# Redesigning a nanobody against citrate lyase synthetase

The starting design is a 120-residue nanobody modelled with its CDR3 loop lying along a strand of citrate lyase synthetase from Gammaproteobacteria.

Target sequence: MNLIVKRVAVQLDPRRREAVDLFLHQHQLSLEADCEWAIIVEYQRRIVGCGAIAGCVLKCIAVDPSLQGEGLSLKLLTELMTLAYELGRSELFLFTKPYNAALFSCAGFWPIARAGSRPC

Starting design: QVQLQESGGGLVQAGGSLRLSCAASGSTSNIIYMDWDRQAPGKQRELVATISSGGSTNYADSVKGRFTISRDNAKNTVYLQMNSLKPEDTAVYYCNAISLPSPELLAFYWGQGTQVTVSS

Predicted starting complex, target first:
Amino acid sequence: MNLIVKRVAVQLDPRRREAVDLFLHQHQLSLEADCEWAIIVEYQRRIVGCGAIAGCVLKCIAVDPSLQGEGLSLKLLTELMTLAYELGRSELFLFTKPYNAALFSCAGFWPIARAGSRPC
Amino acid sequence: QVQLQESGGGLVQAGGSLRLSCAASGSTSNIIYMDWDRQAPGKQRELVATISSGGSTNYADSVKGRFTISRDNAKNTVYLQMNSLKPEDTAVYYCNAISLPSPELLAFYWGQGTQVTVSS
């Protein structure tokens, strides 16, 4: 599977902002005014995953349901953490449903589930 | 909030050893994992070693048998013992913490890094 990761400065790139908004709308989400950057993952030239960052907060995380189980959520989180680091942040927060937070706690985590792999 | 402070980096000759420390302060009771990552010039950041709150460890293949991660829970400090160092271990080493302070919140923290330079 050939996944392409792109960084979008959503306040500076209206064409890509629109594409991100369309994908998020399919997931009952929209880019908020305080979002600075989005990470998108493309497969066969379509967006299959997205996450956004506003300051130190992750927002608007969505993954195409047909690709769940392919580690796409983990890939998005890795890329968002890398971006936050490059922007000079030392912390990042993700508000999520308790079920999702419990899965991260039980999974022996990010990127621990890929021991021996090259993370981010 | 959690603050992380790395120490123990420096210049060492190939075959030598260093011990890195990462002291965590602040709201440390909710930390579920702590990691060491590294980034060499011109390379992507990579996971080196990780330790869970329960003591489970994992290592990148490139460091297995040479590096040991350990934790002193009383001091909220994680160590990376690096033996048989090679020039390719030259990088900035970062301490990371992953915290679950409430059922709906994942928090990620990292320090400023400590330089390790291994000369031939």

Numbering is sequential along each chain and follows no antibody scheme. Binder E104, L106, F108 and W110 form backbone hydrogen bonds with target T96, L94, L92 and S90, respectively, while their side chains rest against neighbouring helices. All structures, and all judgements of whether a change helps or harms binding, are computed rather than measured.

## 1. F108M

Binder F108, in CDR3, lies against target M81, L92 and F109. Is F108M predicted to compromise binding?

Result: No, predicted binding is intact. Methionine keeps the backbone bond and the contacts with target M81 and L92, trading F109 for L77, while binder Y33 gains target P111. A flexible hydrophobic chain apparently serves as well as the ring. Variants that merely tie are not carried forward, so F108 stays.

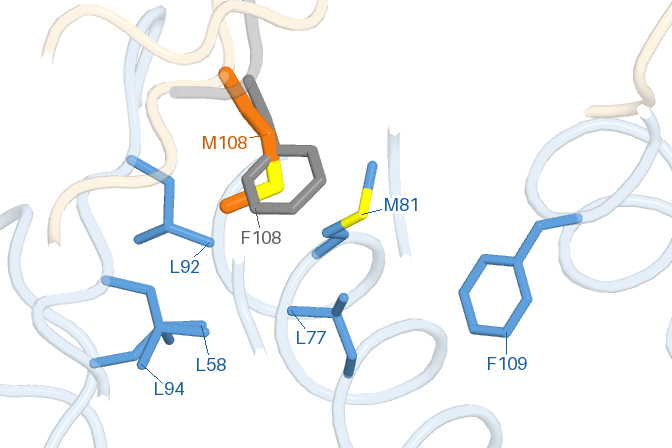
F108M beside target L77, M81, L92 and F109, with the old side chain gray, the new one orange and target residues blue. These views use one predicted model apiece and draw its polar contacts as dashes; a bond that most other predictions lack is treated as absent in the text.

## 2. N58A

Binder N58, in CDR2, has no consistent contact with the target. Is the N58A version a better binder than the starting design?

Result: Yes, it is the better binder in the prediction, and the change is kept. Alanine meets target P111, as does binder Y33, and binder F108 reaches target L77. A smaller side chain may let this face settle closer.

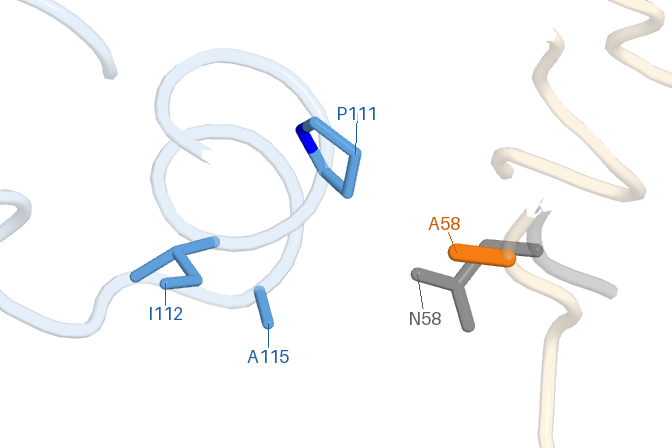
N58A near target P111, I112 and A115.

## 3. L106S

Binder L106 nestles among target L94, A101 and F104. If the best design so far acquires L106S, which way does binding move?

Result: Sharply downward, by the prediction. No reliable bound arrangement emerges, so the new contacts are unknown. Small, polar serine probably leaves this hydrophobic patch unfilled.

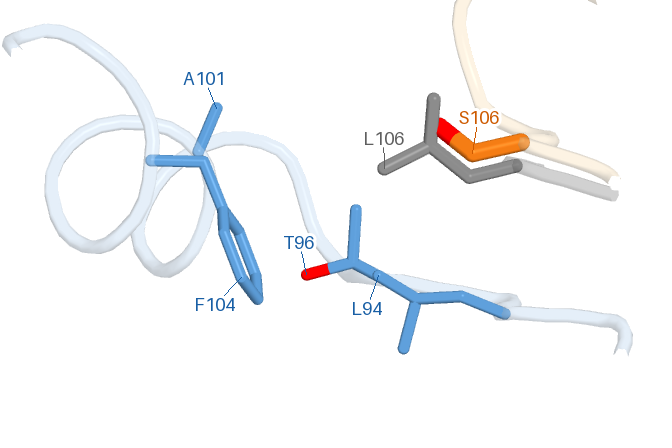
L106S with target L94, T96, A101 and F104.

## 4. E104Y

Binder E104 touches target P98 and forms a backbone bond with T96. Is the E104Y variant a poorer binder than the best design so far?

Result: No, it is computed to be equivalent. Tyrosine loses the P98 contact but keeps the hydrogen bond, suggesting that the backbone matters more here than the side chain.

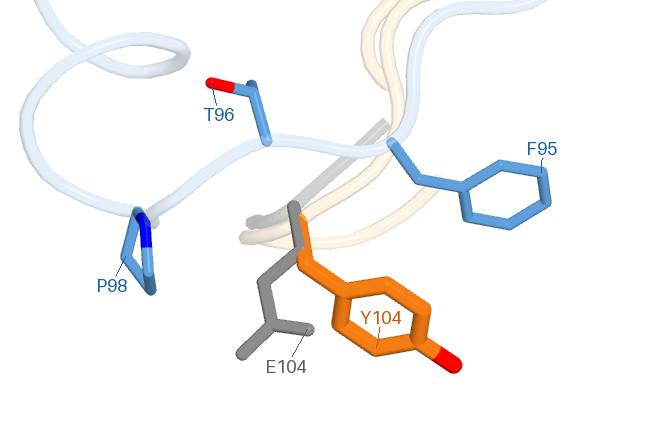
E104Y beside target F95, T96 and P98.

## 5. L106Y

Binder L106 contacts target L94, A101 and F104, and its backbone pairs with L94. Does L106Y compromise binding?

Result: Yes, predicted binding is severely compromised, and the variant cannot be placed on the target with confidence. Since serine also fares badly, the site may need a particular size and shape as well as a nonpolar group.

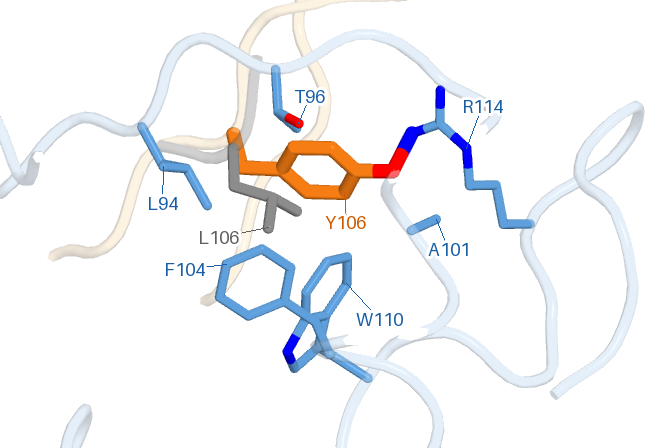
L106Y among target L94, A101, F104, W110 and R114.

## 6. N96E

Binder N96, at the base of CDR3, only grazes target R114. Does N96E make a better binder than the best design so far?

Result: No, the two are predicted to be on par. Glutamate forms a salt bridge with target R114, and binder R45 meets target Y85. The cost of stripping water from the new charge may cancel the bridge's benefit.

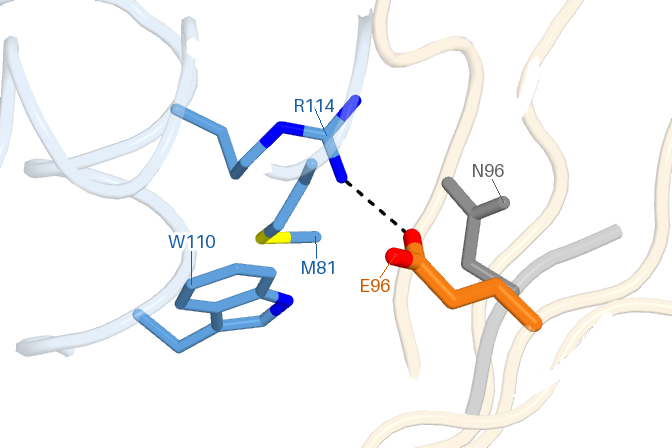
N96E with target M81, W110 and R114.

## 7. N96D

Binder N96 remains in place, just brushing target R114. If the best design so far takes on N96D, where does binding go?

Result: Predicted binding falls steeply, with no dependable model of the complex. Aspartate is shorter than glutamate, so it may bring the cost of a charge without the reach to pair well with R114. Neutral asparagine would avoid that cost.

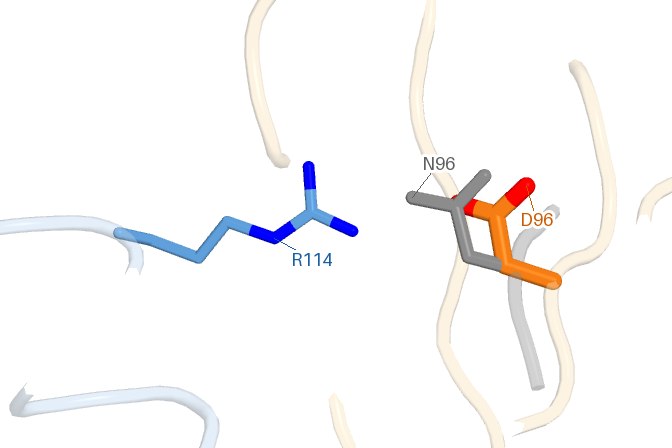
N96D near target R114.

## 8. L106F

The branched side chain of binder L106 sits against target L94, A101 and F104. Is the L106F variant a poorer binder than the best design so far?

Result: Yes, it is modelled as poorer, though the loss is smaller than with serine or tyrosine. Its placement is uncertain. Phenylalanine preserves the hydrophobic character, which may soften the loss, but its flat ring probably fits less well than leucine.

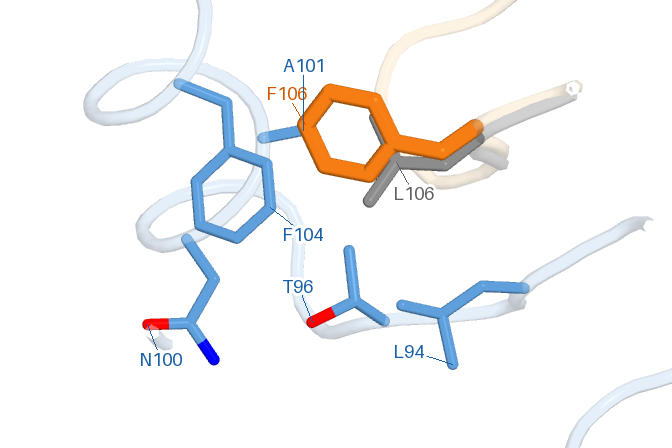
L106F among target L94, N100, A101 and F104.

## 9. L100I

Binder L100, in CDR3, rests on target A101. Does L100I weaken binding?

Result: No, binding is expected to hold. Isoleucine makes glancing contact with target A101, F104 and S105. This position seems to accept either branching pattern in a hydrophobic side chain.

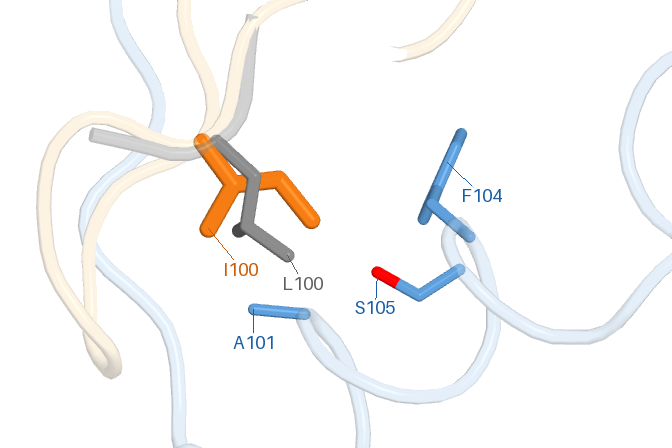
L100I beside target A101, F104 and S105.

## 10. D35E

Binder D35, in CDR1, forms a hydrogen bond with target W110 and a salt bridge with target R114. Does the D35E version bind better than the best design so far?

Result: No, their computed binding is comparable. Glutamate retains both interactions and also leans on target W110. Either acid can apparently reach the arginine, so the extra length adds little.

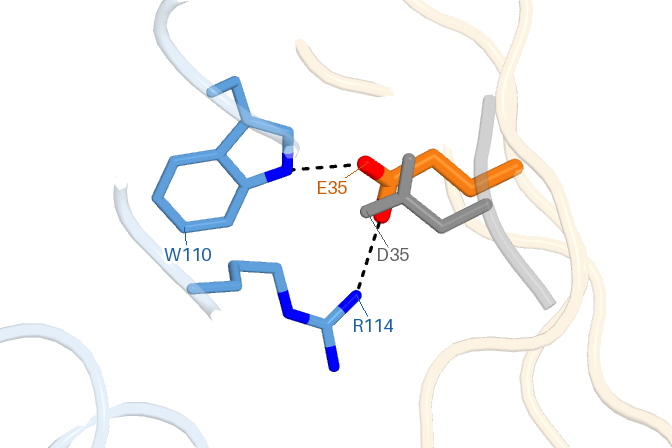
D35E with target W110 and R114.

## 11. A58S

Binder A58 touches target P111. Supposing the best design so far acquires A58S, in which direction does binding shift?

Result: Probably neither, as the prediction stays flat. Serine keeps the P111 contact, which suggests that alanine's advantage over asparagine owes more to small size than to being nonpolar.

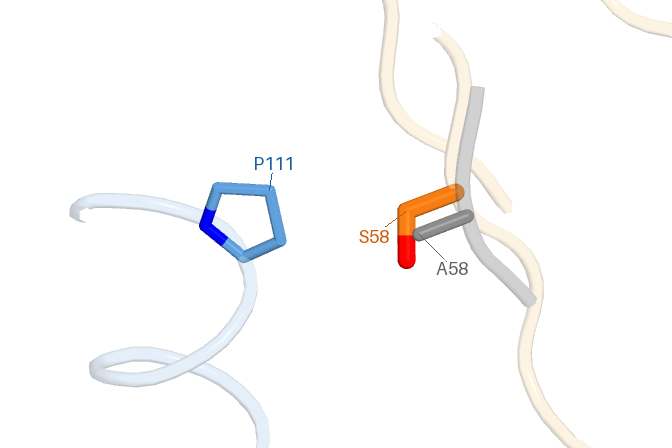
A58S beside target P111.

## 12. T50P

Binder T50, in CDR2, also lies against target P111. Is the T50P variant a weaker binder than the best design so far?

Result: No, it is predicted to be a much better binder, and T50P is carried forward with N58A. Proline keeps the P111 contact, binder L47 joins it there, and binder I32 meets target S105. Binder A58 leaves P111, and hydrogen bonds disappear from binder Y33 to the target C106 backbone and from binder D35 to target W110.

These exchanges do not readily explain so large a gain. Proline restricts the backbone and may hold this face in a favorable shape.

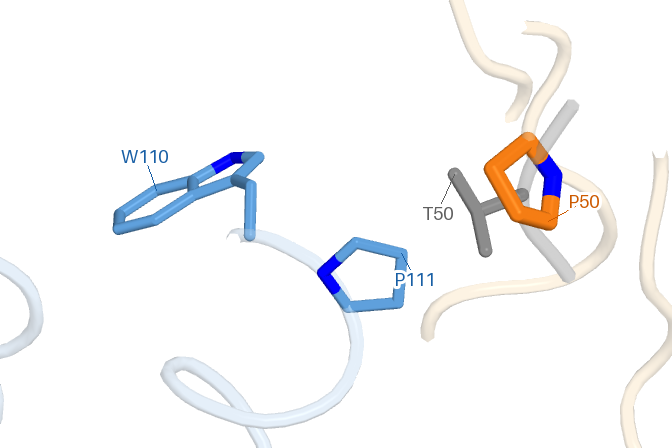
T50P near target W110 and P111.

## 13. L100G

In the N58A+T50P design, binder L100 only skims target A101 and S105. Does L100G compromise binding?

Result: Yes, heavily so in the prediction, and no trustworthy bound structure emerges. Such light contacts hardly account for the loss. Given the earlier tolerance of isoleucine, a bulky residue may support the shape of CDR3, whereas glycine may leave it too flexible.

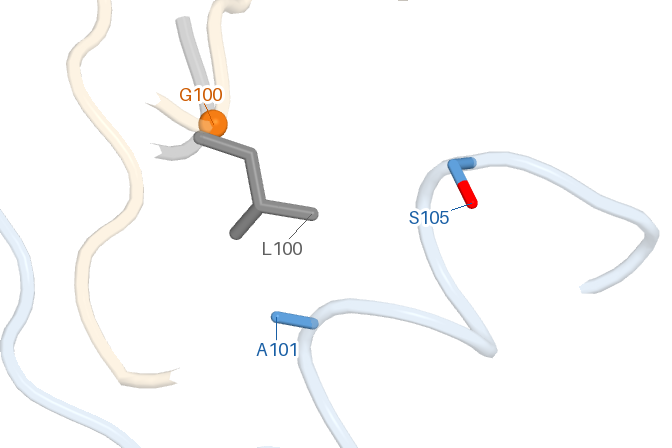
L100G beside target A101 and S105.

## 14. A107E

Binder A107 sits against target F93, between binder residues that pair with the target strand. Is the A107E version an improvement on the best design so far?

Result: No, it is modelled as a far poorer binder, with no clear position on the target. A longer, charged side chain beside the aromatic ring may disrupt the neighbouring backbone bonds.

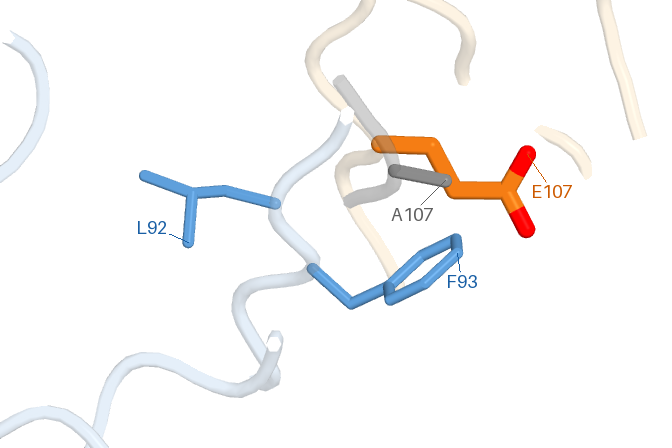
A107E with target L92 and F93.

## 15. I98M

Binder I98, in CDR3, contacts target W110. If I98M enters the best design so far, which way does binding move?

Result: Downward, according to the prediction. Methionine touches target F104 as well as W110, and binder Y109 gains target F93, but binder I32 and F108 both lose target F104. The longer chain may reach that ring at its neighbours' expense.

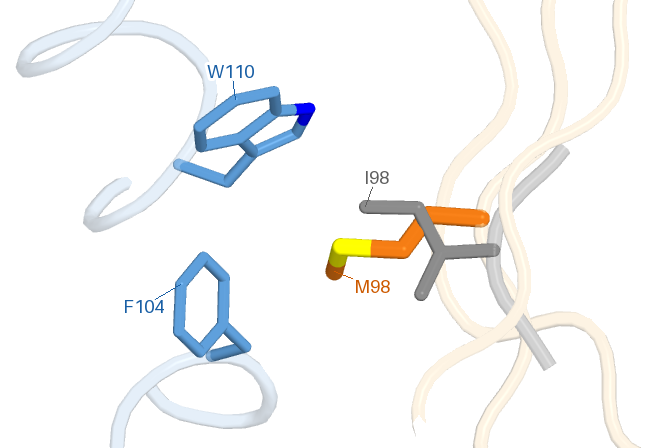
I98M near target F104 and W110.

## 16. P103A

Binder P103 rests against target P98, just before the paired stretch of CDR3. Is the P103A variant a poorer binder than the best design so far?

Result: Yes, its predicted binding is much poorer. Alanine only brushes target T96, P98 and A101. Proline probably supplies both a snug contact and a rigid turn that lines up the following residues.

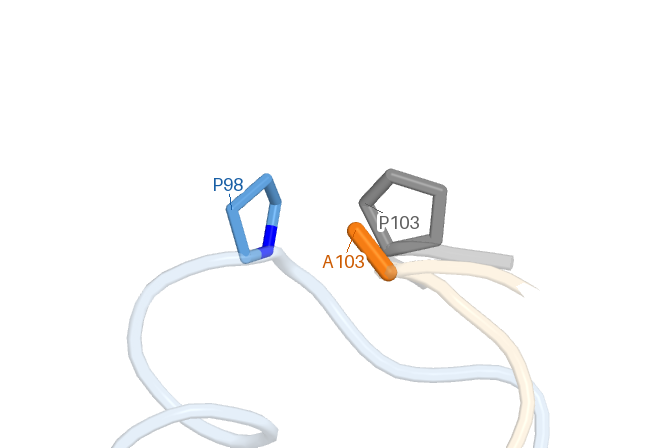
P103A beside target P98.

## The final design and what the target wants

The best design overall is N58A+T50P. It is predicted to bind far better than the starting design, with moderate confidence in the modelled interface.

Final design: QVQLQESGGGLVQAGGSLRLSCAASGSTSNIIYMDWDRQAPGKQRELVAPISSGGSTAYADSVKGRFTISRDNAKNTVYLQMNSLKPEDTAVYYCNAISLPSPELLAFYWGQGTQVTVSS

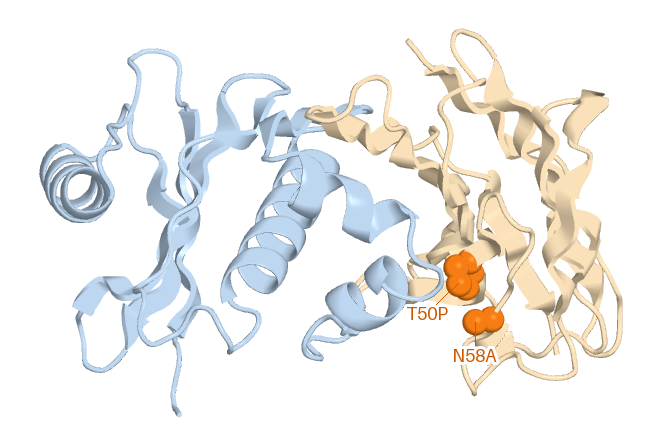
The whole final complex, with the target pale blue, the binder pale orange and the side chains changed by N58A+T50P as orange spheres.

The predictions favor a binder that pairs its backbone with the target strand through positions 104, 106, 108 and 110 and covers the adjoining surface with hydrophobic side chains. Leucine is preferred to every replacement tried at binder 106, while 108 accepts phenylalanine or methionine and 104 accepts glutamate or tyrosine. Binder W110 makes broad contact around target Y85, though no variant tests it. Elsewhere in CDR3, the predictions favor isoleucine at 98, a branched hydrophobic residue at 100, proline at 103 and alanine at 107.

Near target P111, they favor proline at binder 50 and a small residue at 58. Target R114 pairs with binder D35 and D37 in the final model, and an extra acid at binder 96 brings no predicted gain. The changes they warn against are serine or aromatic rings at binder 106, aspartate at 96, glutamate at 107, methionine at 98, and those likely to loosen CDR3, namely glycine at 100 and alanine at 103.